Side-chain edits to a minibinder against a bacterial cupin domain

The target was the (S)-ureidoglycine aminohydrolase cupin domain-containing protein of Candidatus Aquiluna sp. IMCC13023, possibly a single domain of it. Its site combined a largely hydrophobic face of β-strands with neighbouring loops, and the binder was an 88-residue miniprotein. All structures and all effects on binding described here were computed, and none was measured.

Target sequence: MNLYETDVTNITEIMAGPWKAIKVVDATPGETLEFSTDGEEHGVFVIEGSFVATIPDGSTFEFKKDMSMTLASGGAASVVAGPEGFKICQVTMRVD

Starting binder sequence: SKERKKYLKELYEYFVEWEKIAKLLLEEGVKEAESKSGDLSFKIEGGNVYIENEKTGKRMRISEENLRKWYKVLPSVIDAISKNFLPQ

The binder's two helices initially lay against target W19, I22, F45, I47 and V91, while its strands met the loop around target I14 and M15. Each trial edited the running best, at first the starting design, and was compared with it.

Given R59I and N84Q, the variant in trial 1 was expected to roughly equal the running best in binding. Position 59, in strand 4, had no persistent target contact in either form. In helix 2, the longer Q84 kept a hydrogen bond to target S68 and reached F45, but lost the bond to the D66 backbone, perhaps an even exchange. Neither edit was kept.

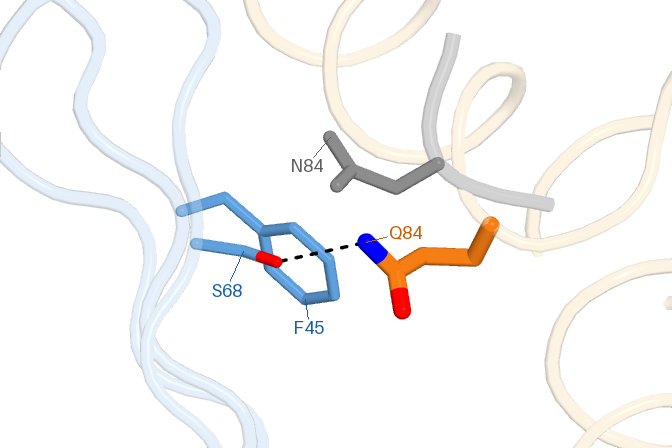
N84Q near target F45 and S68, with the old binder overlaid on the new pose, the old side chain gray, the new one orange and target residues blue. The close-ups each come from a single predicted structure, whose polar contacts are dashed; the discussion ignores those that don't recur across predictions.

What S41F and W70R did in trial 2 was greatly reduce predicted binding, and both were discarded. The variant could not be placed reliably on the target. S41, in strand 2, had made no lasting contact, whereas W70, in helix 2, had covered target I22 and V24. A charged arginine would plausibly suit that nonpolar patch poorly, although the edits were not separated.

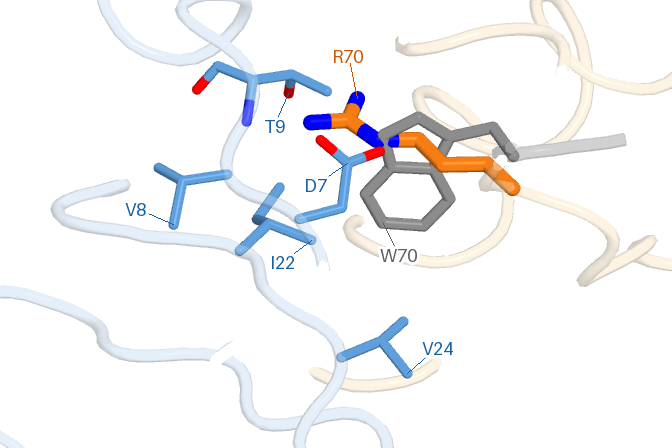
W70R near target V8, I22 and V24, with the variant overlaid on the earlier design's pose.

In silico, L8Y in trial 3 raised affinity, and the variant became the running best. Leucine at this helix 1 position had touched only target F45, whereas tyrosine spanned W19, F45, V91 and M93. Binder A80 and F85 also came against F45. The broad ring probably filled a hydrophobic hollow that leucine had left partly empty.

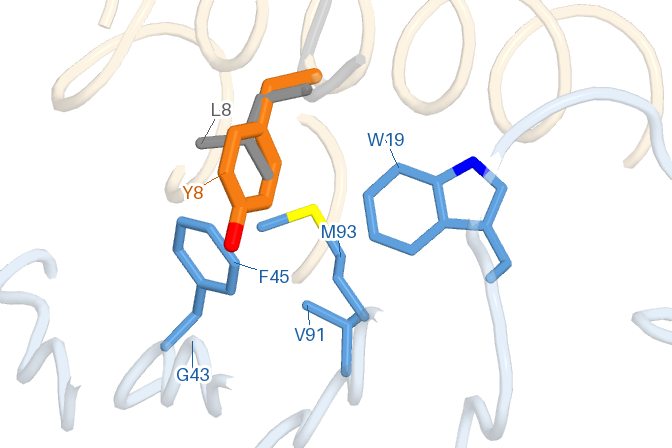
L8Y among target W19, F45, V91 and M93.

Trial 4 introduced Y8L and W18F, which lowered predicted affinity and were set aside. L8 again reached only target F45, and the smaller F18, also in helix 1, lost the tryptophan's contact with target I11. Undoing the previous gain was a likely explanation, leaving the effect of W18F unresolved.

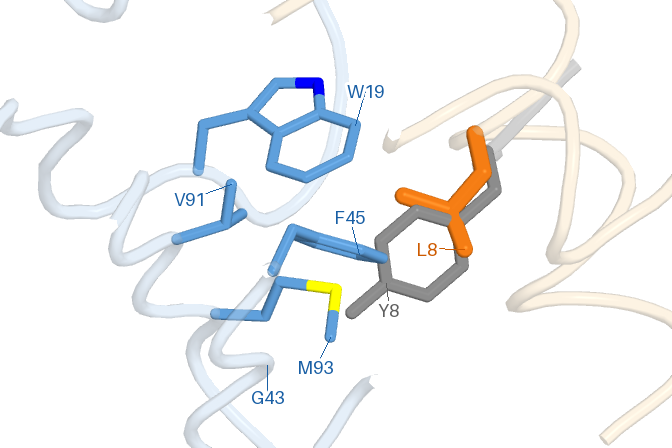
Y8L among target W19, F45, V91 and M93.

With L11Y and K83F, predicted binding in trial 5 was far worse than that of the running best, which stood. In helix 1, Y11 extended from target W19 to M15, I22 and V91. In helix 2, F83 still touched target D66 but could not form the lysine's salt bridge. Either the lost charge pair or crowding by the larger residue at 11 may have been responsible.

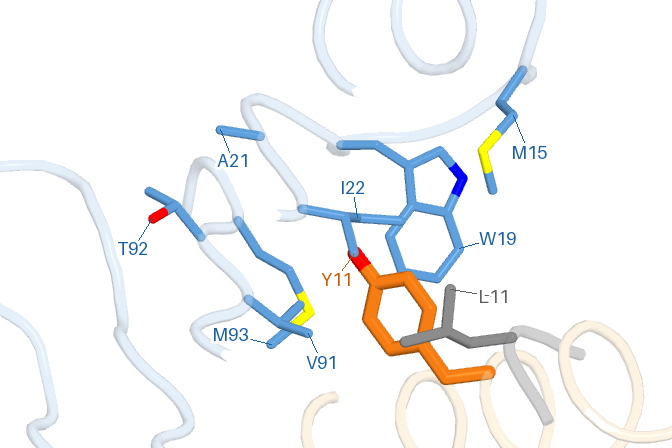
L11Y near target M15, W19, I22 and V91.

In trial 6, K69W and A80Y, both in helix 2, appeared to compromise modelled binding severely and were dropped. K69 had grazed target L3, and W69 met T6 instead. A80 had rested on target F45, while Y80 added contacts and backbone hydrogen bonds with V46 and D66. However, binder Y7, M60 and W70 each lost a contact, suggesting that the added bulk disturbed the wider fit.

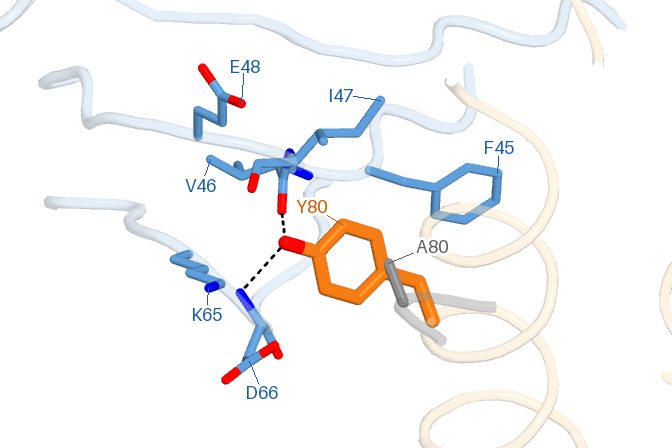
A80Y beside target F45, V46 and D66.

Given I81P and N84Q, the variant in trial 7 was expected to fall short of the running best and was not retained. The pose shifted, and P81 exchanged the isoleucine's contact with target F45 for backbone hydrogen bonding to S68. Q84 lost the bonds to target D66 and S68 and lay against T70. Proline lacks the amide hydrogen that a helix normally uses, so it may have distorted helix 2.

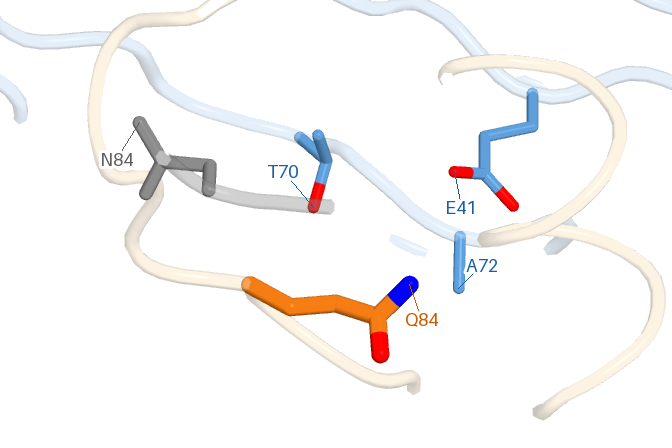
N84Q near target E41, T70 and A72, with the old binder overlaid on the new pose.

What N53S did in trial 8 was leave predicted binding about where it was, so the running best remained. Asparagine, in strand 3, had hydrogen-bonded to the backbone of target I14, whereas the shorter serine made no persistent contact. That bond apparently contributed little.

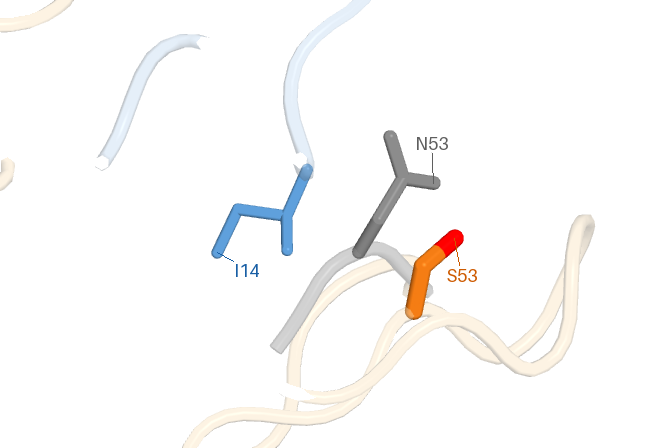
N53S beside target I14.

In silico, N84Q alone in trial 9 left affinity essentially unaltered and was not adopted. Q84 still touched target S68, but gave up contact with M67 and the hydrogen bonds to S68 and the D66 backbone. The contacts did not explain why this cost so little.

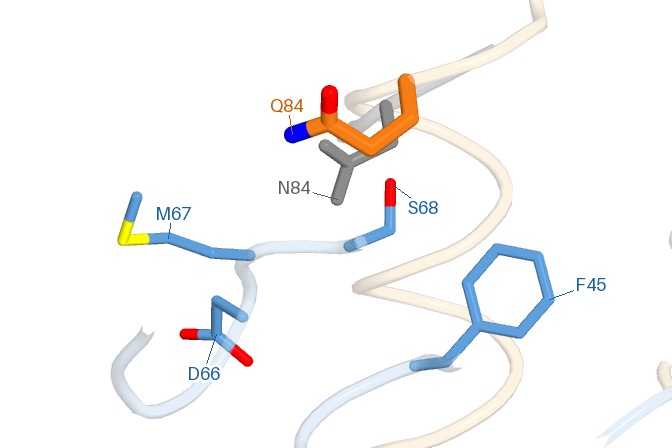
N84Q near target D66, M67 and S68.

Trial 10 combined Y14F and I81L, which kept predicted affinity about the same and were not carried forward. In helix 1, F14 preserved the contact with target M15 and added I11, while L81 met target F45 as isoleucine had. Both edits conserved size and nonpolar surface, which was consistent with the outcome.

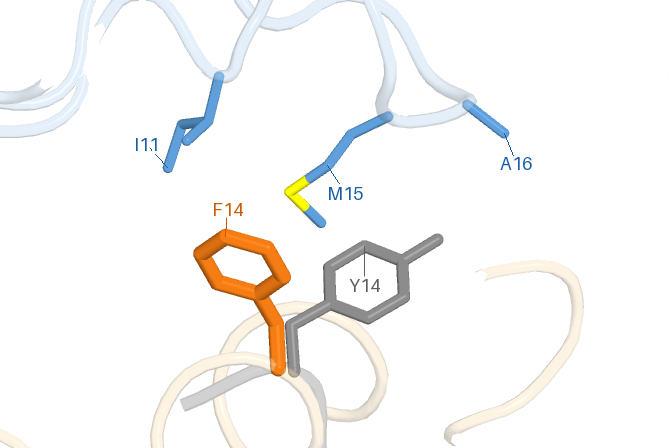
Y14F near target I11, M15 and A16.

With Y7K and F85Y, predicted binding in trial 11 was better than that of the running best, and both edits were carried forward. In helix 1, K7 stayed against target P18 and W19, presumably through its aliphatic stem, but lost G17. At the end of helix 2, Y85 retained target F45 and added a hydrogen bond to T70. That bond was a plausible source of the gain, but neither edit was tested alone.

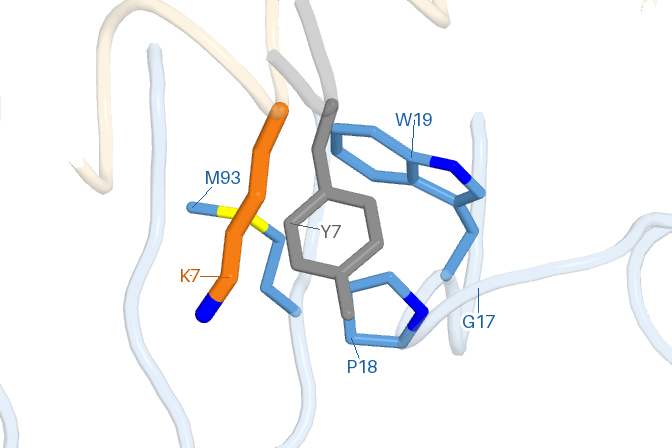
Y7K beside target G17, P18 and W19.

In trial 12, W18F and N53H appeared to boost modelled binding, giving a new running best. F18 again lost target I11, which binder W70 now touched while releasing V24. H53 traded the hydrogen bond to the target I14 backbone for contact with A16. The imidazole ring may have fitted this loop better, though the gain could be assigned only to the pair.

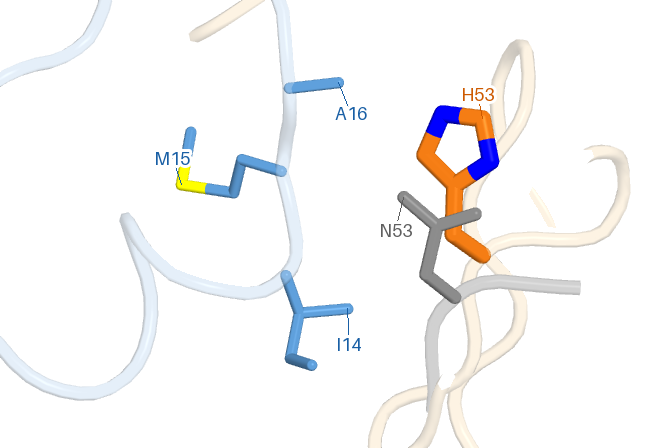
N53H beside target I14, M15 and A16.

Given L40Q, the variant in trial 13 was expected to surpass the running best, and replaced it. Leucine, in strand 2, had lain against target M15, whereas glutamine touched A16 and hydrogen-bonded to its backbone. The pose shifted, bringing binder Y14 and F18 against target L3, and binder I51 against target Y4. The amide probably supplied a partner for exposed loop backbone, and the new N-terminal contacts may also have helped.

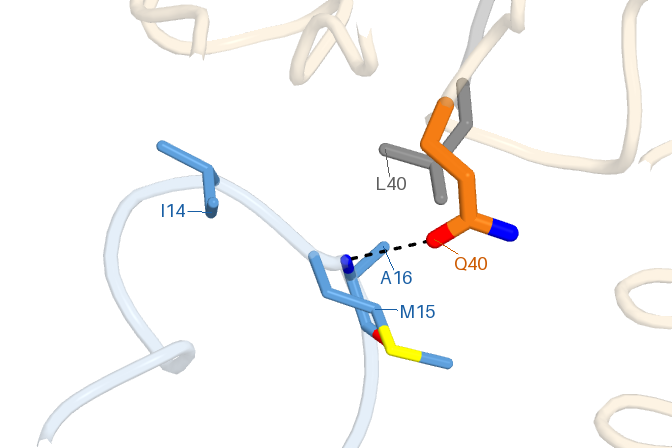
L40Q beside target I14, M15 and A16.

What I81L did in trial 14 was sharply reduce predicted binding, and it was rejected. L81 still met target F45, but the pose moved, and binder Y14, F18 and I51 lost their contacts with target L3 and Y4. Since the same edit had been tolerated alongside Y14F, its cost seemed to depend on the surrounding design. The local contact did not explain so large an effect.

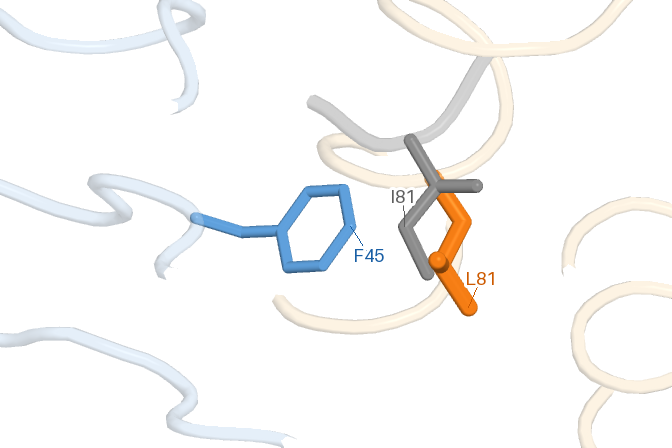
I81L against target F45.

In silico, Q40L and N84Q in trial 15 lowered affinity, and neither was kept. L40 returned to target I14 and M15, forfeiting the hydrogen bond to the A16 backbone, and the shifted pose parted binder Y14 and F18 from target L3. Q84 kept its bond to target S68 and reached F45, but lost D66. Either edit could have contributed.

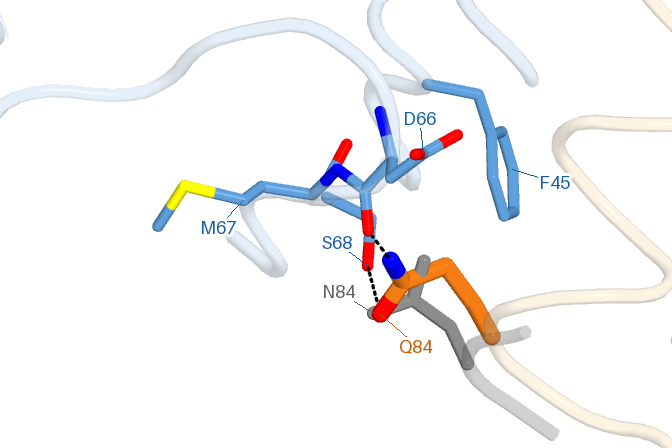
N84Q near target F45, D66 and S68.

Trial 16 applied N84Q alone, which lowered predicted affinity and left the running best in place. Q84 preserved the hydrogen bonds to target S68 and the D66 backbone and added F45 and M67, so the contacts offered no explanation. An edit that had been neutral earlier was unfavourable in this background.

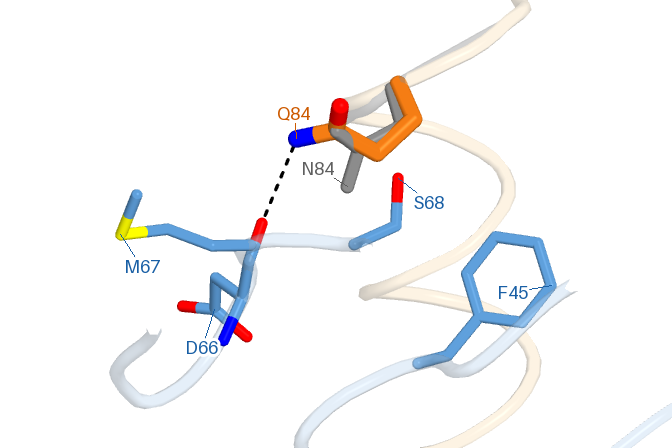
N84Q among target F45, D66, M67 and S68.

With Y8S, predicted binding in trial 17 was far worse than that of the running best, and tyrosine was retained. Y8 had spanned target W19, F45 and V91, whereas serine only brushed F45. The small polar side chain probably left the hollow vacant, in keeping with the advantage of tyrosine over leucine.

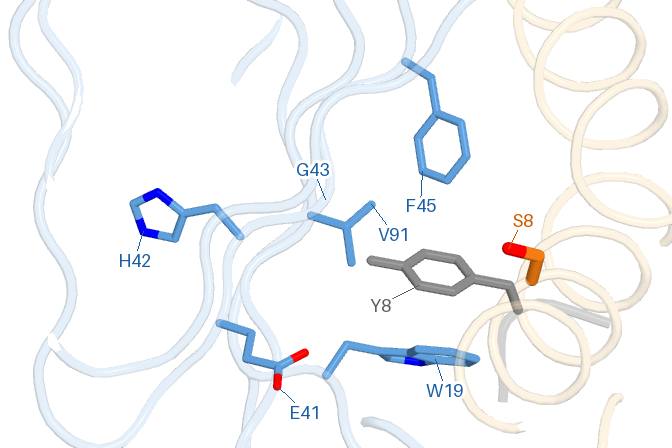
Y8S among target W19, F45 and V91.

In trial 18, Y14H and S76D appeared to compromise modelled binding and were not adopted. H14 kept target M15 and hydrogen-bonded to the A16 backbone, but lost L3 as the pose shifted. In helix 2, D76 touched target I47 as serine had. Losing L3, or placing a carboxylate against a nonpolar side chain, could each have explained the decline.

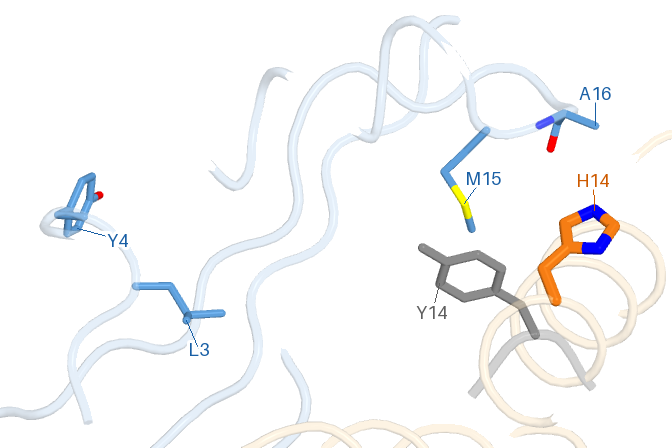
Y14H near target L3, M15 and A16.

The best design overall was that of trial 13, carrying Y7K, L8Y, W18F, L40Q, N53H and F85Y. It was predicted to bind far better than the starting design, through a confidently modelled interface.

Final binder sequence: SKERKKKYKELYEYFVEFEKIAKLLLEEGVKEAESKSGDQSFKIEGGNVYIEHEKTGKRMRISEENLRKWYKVLPSVIDAISKNYLPQ

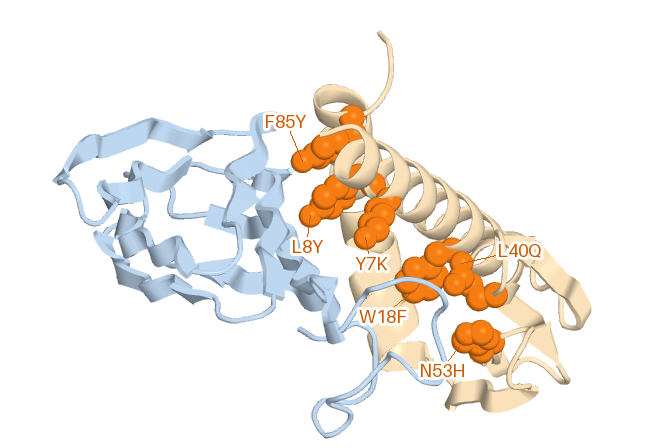
The final complex, with the target pale blue, the binder pale orange and the side chains that differ from the start as orange spheres.

For this target, the predictions favoured a large aromatic side chain at binder position 8, across target W19, F45 and V91, and a hydrogen-bonding amide at position 40, facing the A16 backbone. These were the two gains traced to single edits. The best design also covered target F45 with A80, I81 and Y85, and held the target's N-terminal segment with Y14, F18, I51 and W70. Its polar contacts joined binder R4 to target E41, K83 to D66, N84 to D66 and S68, and Y85 to T70. K7, F18, H53 and Y85 had been favoured only in paired edits.

The predictions disfavoured smaller residues at position 8 and, in the best design, leucine at 81 or glutamine at 84. Paired edits gave less certain warnings against bulk at 11, 69 or 80, charge at 70 or 76, proline at 81 and loss of the lysine at 83. Additional contacts alone did not ensure better predicted binding, and even conservative edits depended on the design that received them.